User: What surface of the target does this binder cover? The target is a co-chaperone DjlA N-terminal domain-containing protein from Rhodospirillaceae, and the design is a 90-residue minibinder.

Target sequence: MFDKLRSLLSTDEAGQRATTPQTLQRALAFLLVETGYADGVFDADERARARSLLAGRFGLDDAVAEALIDEGVAMHQEAVDWYGSSRALKDGFDYDERIEVIEMLWEVAYVDGVLDHLEANLMRRVAGLLYVDDVDSGAARKRVLAKLGRE

Starting binder: MTEEERELYQKGYETLMALMNGEGDYADQLFDLYYIQETVKNKEGAAAVSQLFDIMEEYSRGKISEEQYEEKMDKVAKQLLAVIERALAQ

This is the structural model for those sequences.
Amino acid sequence: MFDKLRSLLSTDEAGQRATTPQTLQRALAFLLVETGYADGVFDADERARARSLLAGRFGLDDAVAEALIDEGVAMHQEAVDWYGSSRALKDGFDYDERIEVIEMLWEVAYVDGVLDHLEANLMRRVAGLLYVDDVDSGAARKRVLAKLGRE
Amino acid sequence: MTEEERELYQKGYETLMALMNGEGDYADQLFDLYYIQETVKNKEGAAAVSQLFDIMEEYSRGKISEEQYEEKMDKVAKQLLAVIERALAQ
Repeated sequence: MFDKLRSLLSTDEAGQRATTPQTLQRALAFLLVETGYADGVFDADERARARSLLAGRFGLDDAVAEALIDEGVAMHQEAVDWYGSSRALKDGFDYDERIEVIEMLWEVAYVDGVLDHLEANLMRRVAGLLYVDDVDSGAARKRVLAKLGRE
Repeated sequence: MTEEERELYQKGYETLMALMNGEGDYADQLFDLYYIQETVKNKEGAAAVSQLFDIMEEYSRGKISEEQYEEKMDKVAKQLLAVIERALAQ
């Protein structure tokens, strides 16, 4: 895992401080996957929603988004913790973009219309790691519930 | 307090009563309660809801027994109820 991330950072054609779009894509993919795995199973509906959200956020074709989700699953299987990915997103996205991330995570958590308590625990902690105020995370949750007709 | 704030506190009261009666989805109820307390800027209420989340996490990790969980949840839920009732009495 670390070697893959370092490889991405070493291709610094953009002249950035080791942050690349690929680093953000991988970090977001991992958080989406971790949210889906919160109850122990990353099912087909959660995977499809995570892929669609990732592709939409970065303008990716389906094959690229699928590969990023596969990498997120591999990171989960290797027991990679979510702190590093959370920091990458916190450092690489502005506040409004981090609220968008939180909203995407809520969409995965609610894909079957039910919020599991393990998913709830993860969502509470990740808002803190992304430095998103609980009010703004709660508003993002409300927007997702409105999309589901459950307001 | 504004009418909007009073309506939020009343909704919080109803949500907490449902939670204490074992009615509905606990995770959704805790997020609804937290959102309400943060929106009305009640720090004491928001802290109580945070404690409810922490107790739920301790139980899900196997750190406390079911009996300890029920006892801790009841105690903190009653503290939150007192906060809400005090606000509504103003």

Advisor: It covers a mostly helical surface, where the target's nonpolar Trp106, Leu115, Ala120, Val135 and Ala139 lie among charged residues such as Arg124, Asp134, Arg141, Lys142 and Arg150. The binder meets this surface with helices 2 and 3. All structures here, and all judgments of whether an edit strengthens, weakens or maintains binding, are computed rather than measured.

User: How does the candidate with Phe31→Thr + Tyr35→Ile compare with the start?

Advisor: Predicted binding is weaker. Both positions are on binder helix 2, where Phe31 rests against target Trp106, Leu115, Ala120, Arg124 and Arg141, and Tyr35 covers target Gly138, Ala139 and Lys142. The candidate cannot be placed reliably on the target. Short, branched side chains probably cannot fill the space of these rings, though neither edit can be blamed alone. The start remains the incumbent, the best design so far and the one that each candidate is built on and compared with.

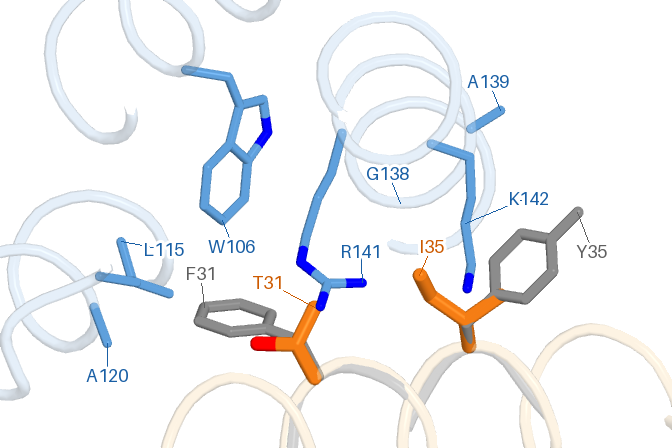
Phe31→Thr + Tyr35→Ile is laid onto the incumbent's pose, with old side chains gray, new ones orange, and target Trp106, Leu115, Ala120, Gly138, Ala139, Arg141 and Lys142 blue. These views use one predicted model apiece and draw its polar contacts as dashes; the text follows the consensus of the predictions, so the two can differ.

User: What about Glu38→Asp + Ser50→Ala?

Advisor: The pair is predicted to be harmful and is dropped. In the incumbent, Glu38 on helix 2 leans on target Val135, while Ser50 on helix 3 grazes target Arg124. No dependable arrangement emerges for the candidate. Aspartate holds its charge nearer the backbone and suits helices less than glutamate, which may matter, but the effects of the two edits cannot be separated.

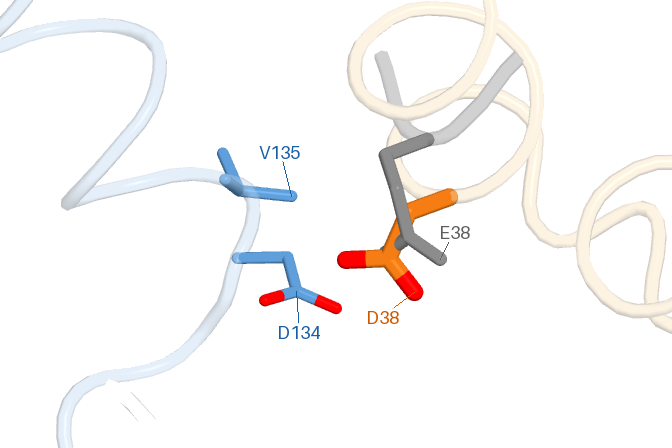
Glu38→Asp is shown beside target Asp134 and Val135.

User: And Asp54→Pro?

Advisor: This candidate is less likely to bind, by the model. Asp54, on binder helix 3, forms a salt bridge with target Arg124. Proline has no charge and lacks the backbone hydrogen that a helix needs, so either loss could explain why the binder's placement becomes uncertain. Asp54 stays.

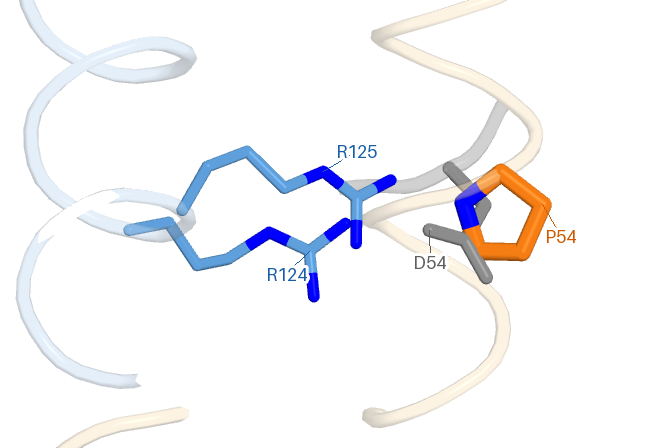
Asp54→Pro is overlaid on the incumbent's pose near target Arg124 and Arg125.

User: What does Glu38→Ala do?

Advisor: It is predicted to be helpful, and this candidate becomes the incumbent. Glutamate lies against target Val135, whereas alanine only brushes it, so added contact is not the reason. Alanine favors a helix and may avoid the cost of holding a charge against a nonpolar side chain, a cost that the earlier aspartate would not remove.

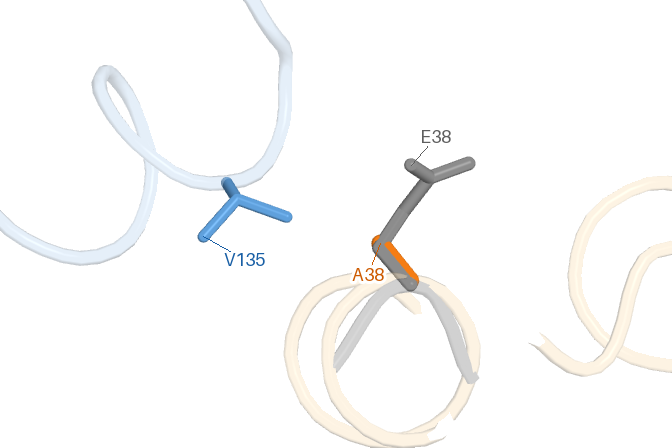
Glu38→Ala is shown with target Val135.

User: How does Tyr35→Gln + Arg61→Ile fare?

Advisor: Predicted binding is much weaker, so neither edit is kept. The incumbent's Tyr35 spreads over target Val135, Gly138, Ala139 and Lys142, while its Arg61, on helix 3, has no lasting contact. The candidate's own contacts cannot be read with confidence. Losing the ring seems the likelier cause, although the pair does not isolate it.

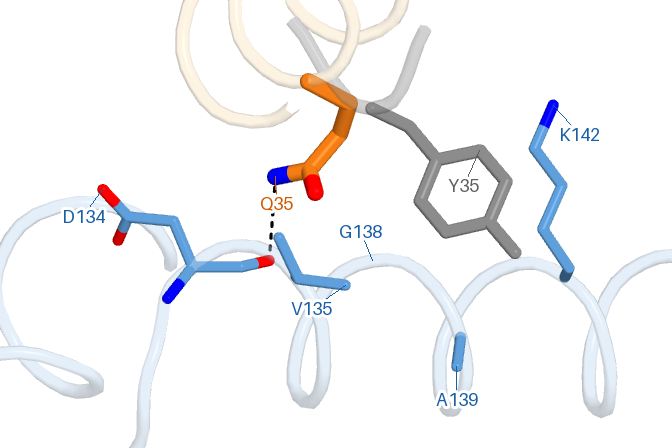
Tyr35→Gln is shown among target Asp134, Val135, Gly138, Ala139 and Lys142.

User: What happens with Ser50→Arg?

Advisor: Predicted binding is about the same. The binder's serine just reaches target Arg124, while arginine forms a salt bridge with target Asp134. An exposed ion pair may only repay the cost of shedding water and fixing a flexible side chain. The incumbent keeps serine.

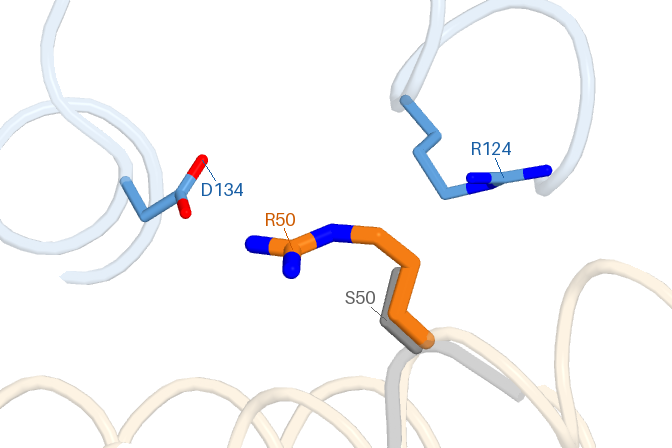
Ser50→Arg appears with target Arg124 and Asp134.

User: And Met56→Arg + Arg61→Leu?

Advisor: Together they are predicted to be harmless, but bring no clear gain and are not carried forward. On binder helix 3, Met56 sits against target His117. Arginine preserves that packing and adds a hydrogen bond to the histidine, its long carbon chain plausibly standing in for methionine. Binder position 61 has no persistent partner as either arginine or leucine.

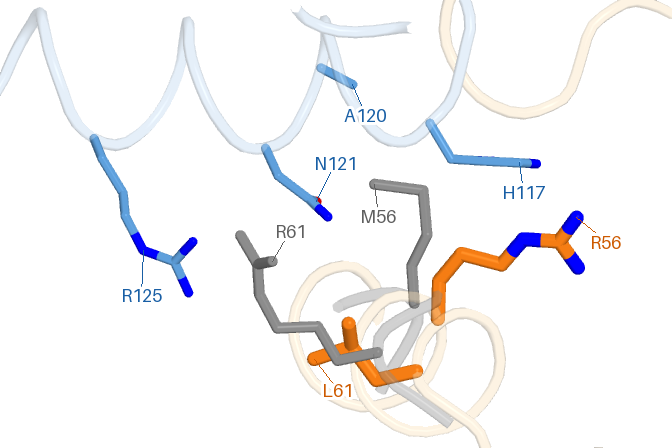
Met56→Arg + Arg61→Leu is shown with target His117, Ala120, Asn121 and Arg125.

User: What is the result for Asp32→Trp + Asp54→Glu?

Advisor: The candidate is far less likely to bind, by the model, and is set aside. The incumbent's Asp32, on helix 2, pairs with target Arg141 and Lys142, and its Asp54 pairs with target Arg124. Tryptophan replaces charge with bulk, while glutamate keeps the charge but extends it. The former looks more disruptive, but with both edits present and no trustworthy structure of the complex, that remains an inference.

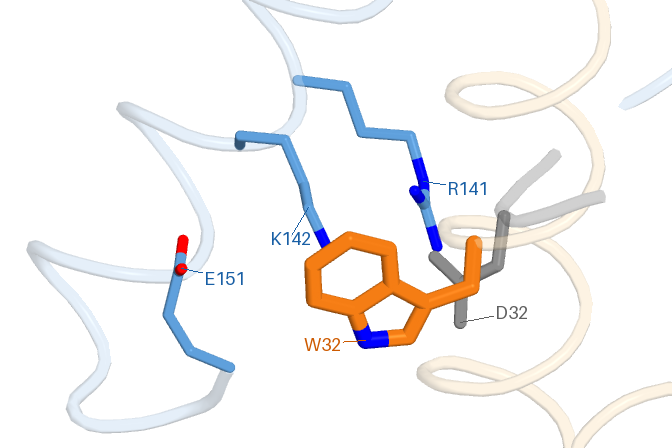
Asp32→Trp is laid onto the incumbent's pose beside target Arg141, Lys142 and Glu151.

User: How about Asp28→Ile?

Advisor: It is predicted to be very harmful. Asp28, on binder helix 2, hydrogen-bonds to target Tyr110, forms salt bridges with target Arg141 and Arg150, and also shares a backbone hydrogen bond with Arg141. The candidate finds no convincing fit. Isoleucine's side chain offers neither charge nor hydrogen bonding, so it probably leaves this polar cluster unsatisfied. Aspartate is retained.

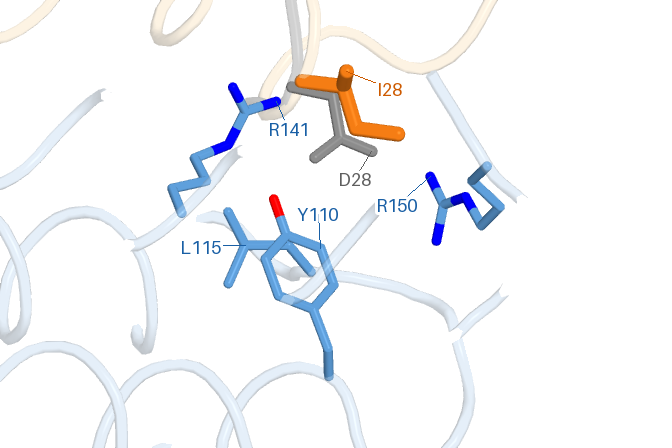
Asp28→Ile is overlaid on the incumbent's pose among target Tyr110, Leu115, Arg141 and Arg150.

User: What does Tyr35→Lys give?

Advisor: Much weaker predicted binding, which leaves the incumbent unchanged. The binder's tyrosine lies across target Val135, Gly138, Ala139 and Lys142, where the small glycine and alanine leave room for a broad ring. Where the new lysine would sit is unclear. It presumably covers this patch poorly and could be repelled by target Lys142.

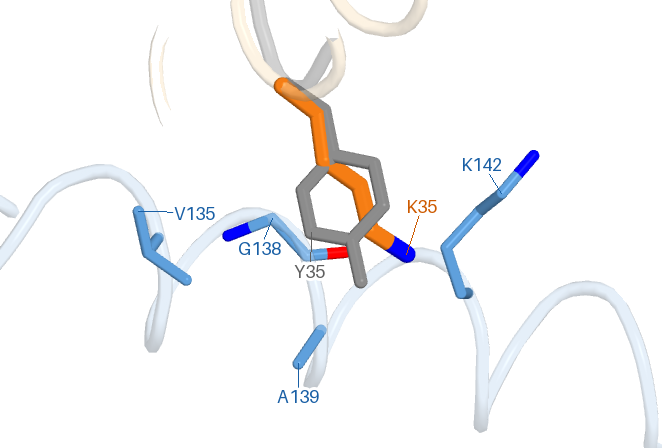
Tyr35→Lys is placed on the incumbent's pose against target Val135, Gly138, Ala139 and Lys142.

User: And Ser50→Lys?

Advisor: This edit is predicted to be harmless, without enough benefit to replace the incumbent. Serine skims target Arg124, and lysine makes only glancing contact with that residue and target Asp134. Along with the arginine candidate, this suggests that binder position 50 has room for a long positive side chain but gains little from one.

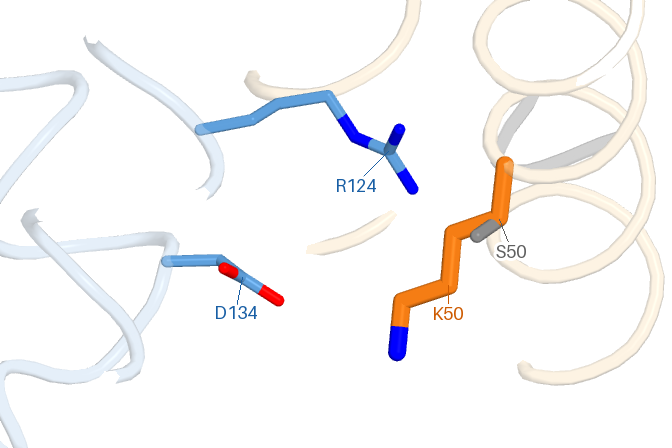
Ser50→Lys is shown near target Arg124 and Asp134.

User: How does Glu57→Asn compare?

Advisor: It makes the design less likely to bind, by the model, so Glu57 stays. On binder helix 3, both side chains rest on target Asn121, and asparagine adds a hydrogen bond to it. Binder Asp25 also settles against target Val114. However, binder Tyr34 loses its hydrogen bond to target Asp134, and binder Asp54 loses its salt bridge to target Arg124. Those losses elsewhere may outweigh the local gain.

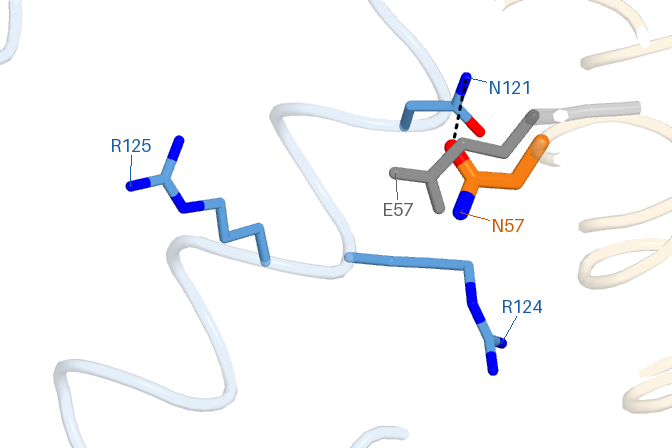
Glu57→Asn appears beside target Asn121, Arg124 and Arg125.

User: What about Tyr34→Gln?

Advisor: Predicted binding is much stronger, and Gln34 joins Ala38 in the new incumbent. At this position on binder helix 2, tyrosine and glutamine both lie against target Asp134 and hydrogen-bond to it. Elsewhere, binder Asp32 loses its salt bridge to target Lys142. The contacts do not explain the gain, though a smaller, flexible polar side chain may fit more easily beside the target's aspartate.

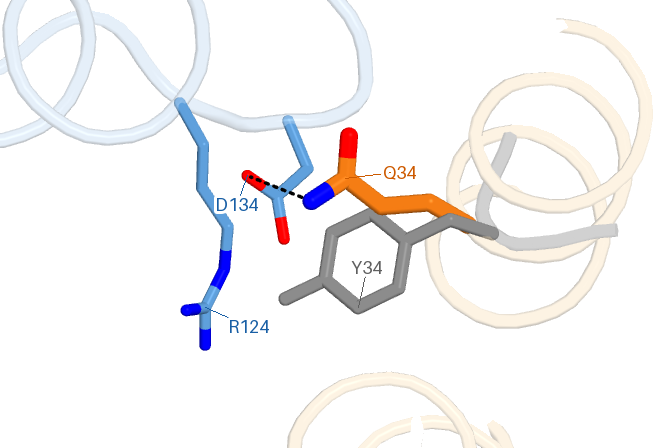
Tyr34→Gln is shown with target Arg124 and Asp134.

User: What happens with Tyr35→Asp?

Advisor: The model makes this candidate much less likely to bind, and it is dropped. Whereas the binder's tyrosine spans target Val135, Gly138, Ala139 and Lys142, aspartate reaches only Gly138. Since positive and negative replacements both fare badly, lost coverage is a better explanation than the sign of the charge. That also fits the paired candidates with isoleucine or glutamine here.

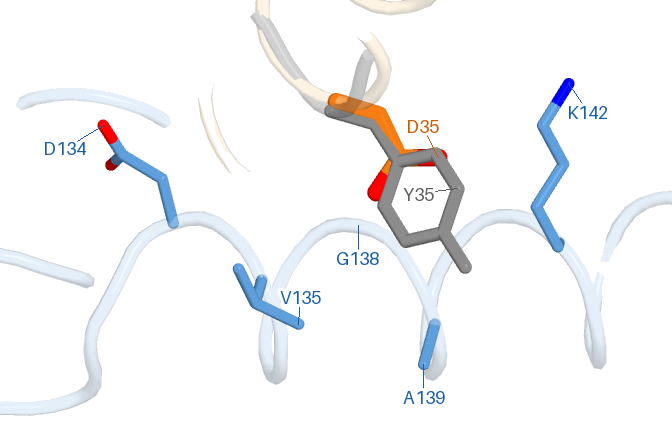
Tyr35→Asp is shown among target Asp134, Val135, Gly138, Ala139 and Lys142.

User: And Phe53→Arg?

Advisor: That is predicted to be very harmful. Phe53, on binder helix 3, presses against target Arg124, and an aromatic face is a good partner for arginine. The candidate has no well-defined position on the target. The edit probably trades favorable packing for repulsion between positive charges, and the incumbent keeps its phenylalanine.

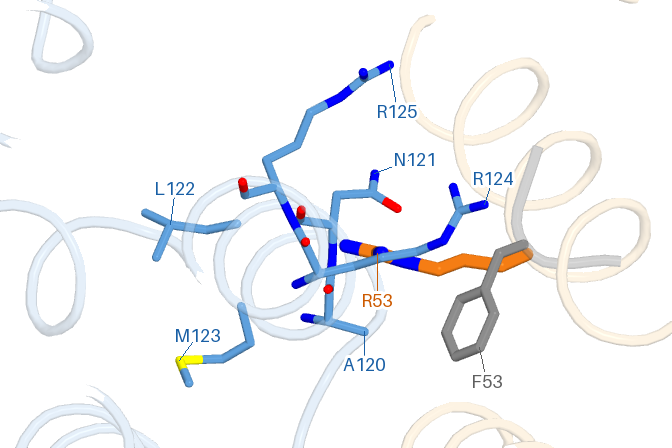
Phe53→Arg is laid onto the incumbent's pose along target Ala120 through Arg125.

User: How does Asp25→Asn + Tyr26→Glu fare?

Advisor: This candidate is more likely to bind, by the model, and becomes the incumbent. Asp25, in the binder loop before helix 2, hardly meets target Val114, whereas asparagine hydrogen-bonds to the backbone of target Leu115. Tyr26, on binder helix 2, has no consistent partner, whereas glutamate hydrogen-bonds to target His117. These bonds plausibly secure this edge of the interface, but neither edit can take the credit alone.

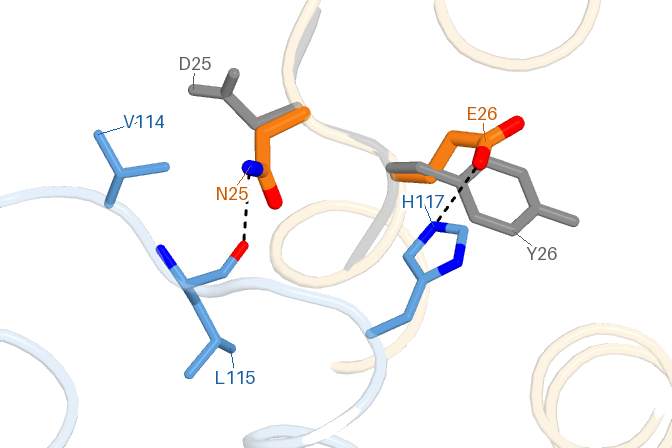
Asp25→Asn + Tyr26→Glu is shown with target Val114, Leu115 and His117.

User: What does Asn25→Phe do?

Advisor: It weakens predicted binding, so Asn25 is kept. Phenylalanine gives up the bond to the target's Leu115 backbone and only grazes target His117. Binder Glu26, Ser50 and Ser60 also lose hydrogen bonds to target His117, Arg124 and Asn121, respectively. New packing of binder Asp28 against target Tyr110, and of binder Phe31 against target Arg124, apparently does not compensate.

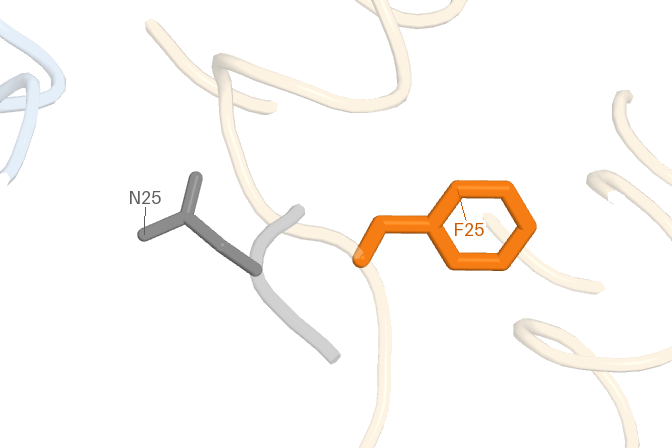
Asn25→Phe is shown with the old binder laid onto the new pose and no target residue close enough to be drawn.

User: Which design is best overall, and what does this target want from a binder?

Advisor: The best carries Asp25→Asn + Tyr26→Glu + Tyr34→Gln + Glu38→Ala. Its predicted binding is much stronger than that of the start, and its interface is modelled with confidence.

Its sequence is: MTEEERELYQKGYETLMALMNGEGNEADQLFDLQYIQATVKNKEGAAAVSQLFDIMEEYSRGKISEEQYEEKMDKVAKQLLAVIERALAQ

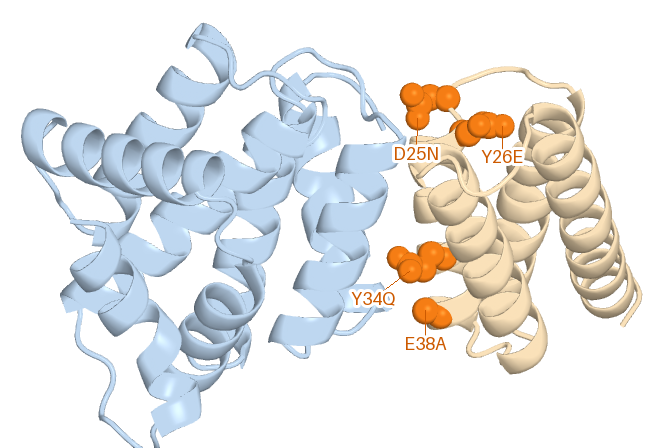
The whole final complex is shown with the target pale blue, the binder pale orange, and the side chains that differ from the start as orange spheres.

The predictions favor acidic side chains facing the target's arginines. The clearest case is binder Asp28 at target Arg141 and Arg150. Binder Asp32 at target Arg141 and binder Asp54 at target Arg124 fit the pattern, though paired edits and proline's backbone effect blur the evidence. Binder Glu57, which pairs with target Arg125 in the best design, is preferred to asparagine.

They also favor aromatic rings: binder Tyr35 over the patch around target Gly138, binder Phe53 against target Arg124, and probably binder Phe31 among target Trp106, Leu115 and Ala120. Around these, the preferred binder residues are polar Asn25 and Glu26 by the target's Leu115 backbone and His117, Gln34 beside target Asp134, and a small, uncharged Ala38 near target Val135.

Binder positions 50, 56 and 61 tolerate some change without a predicted gain. The predictions argue against replacing the rings at 35 and 53 with charged side chains, putting a nonpolar residue at 28 or a bulky ring at 25, introducing proline into helix 3, and assuming that an added hydrogen bond or salt bridge improves the whole interface.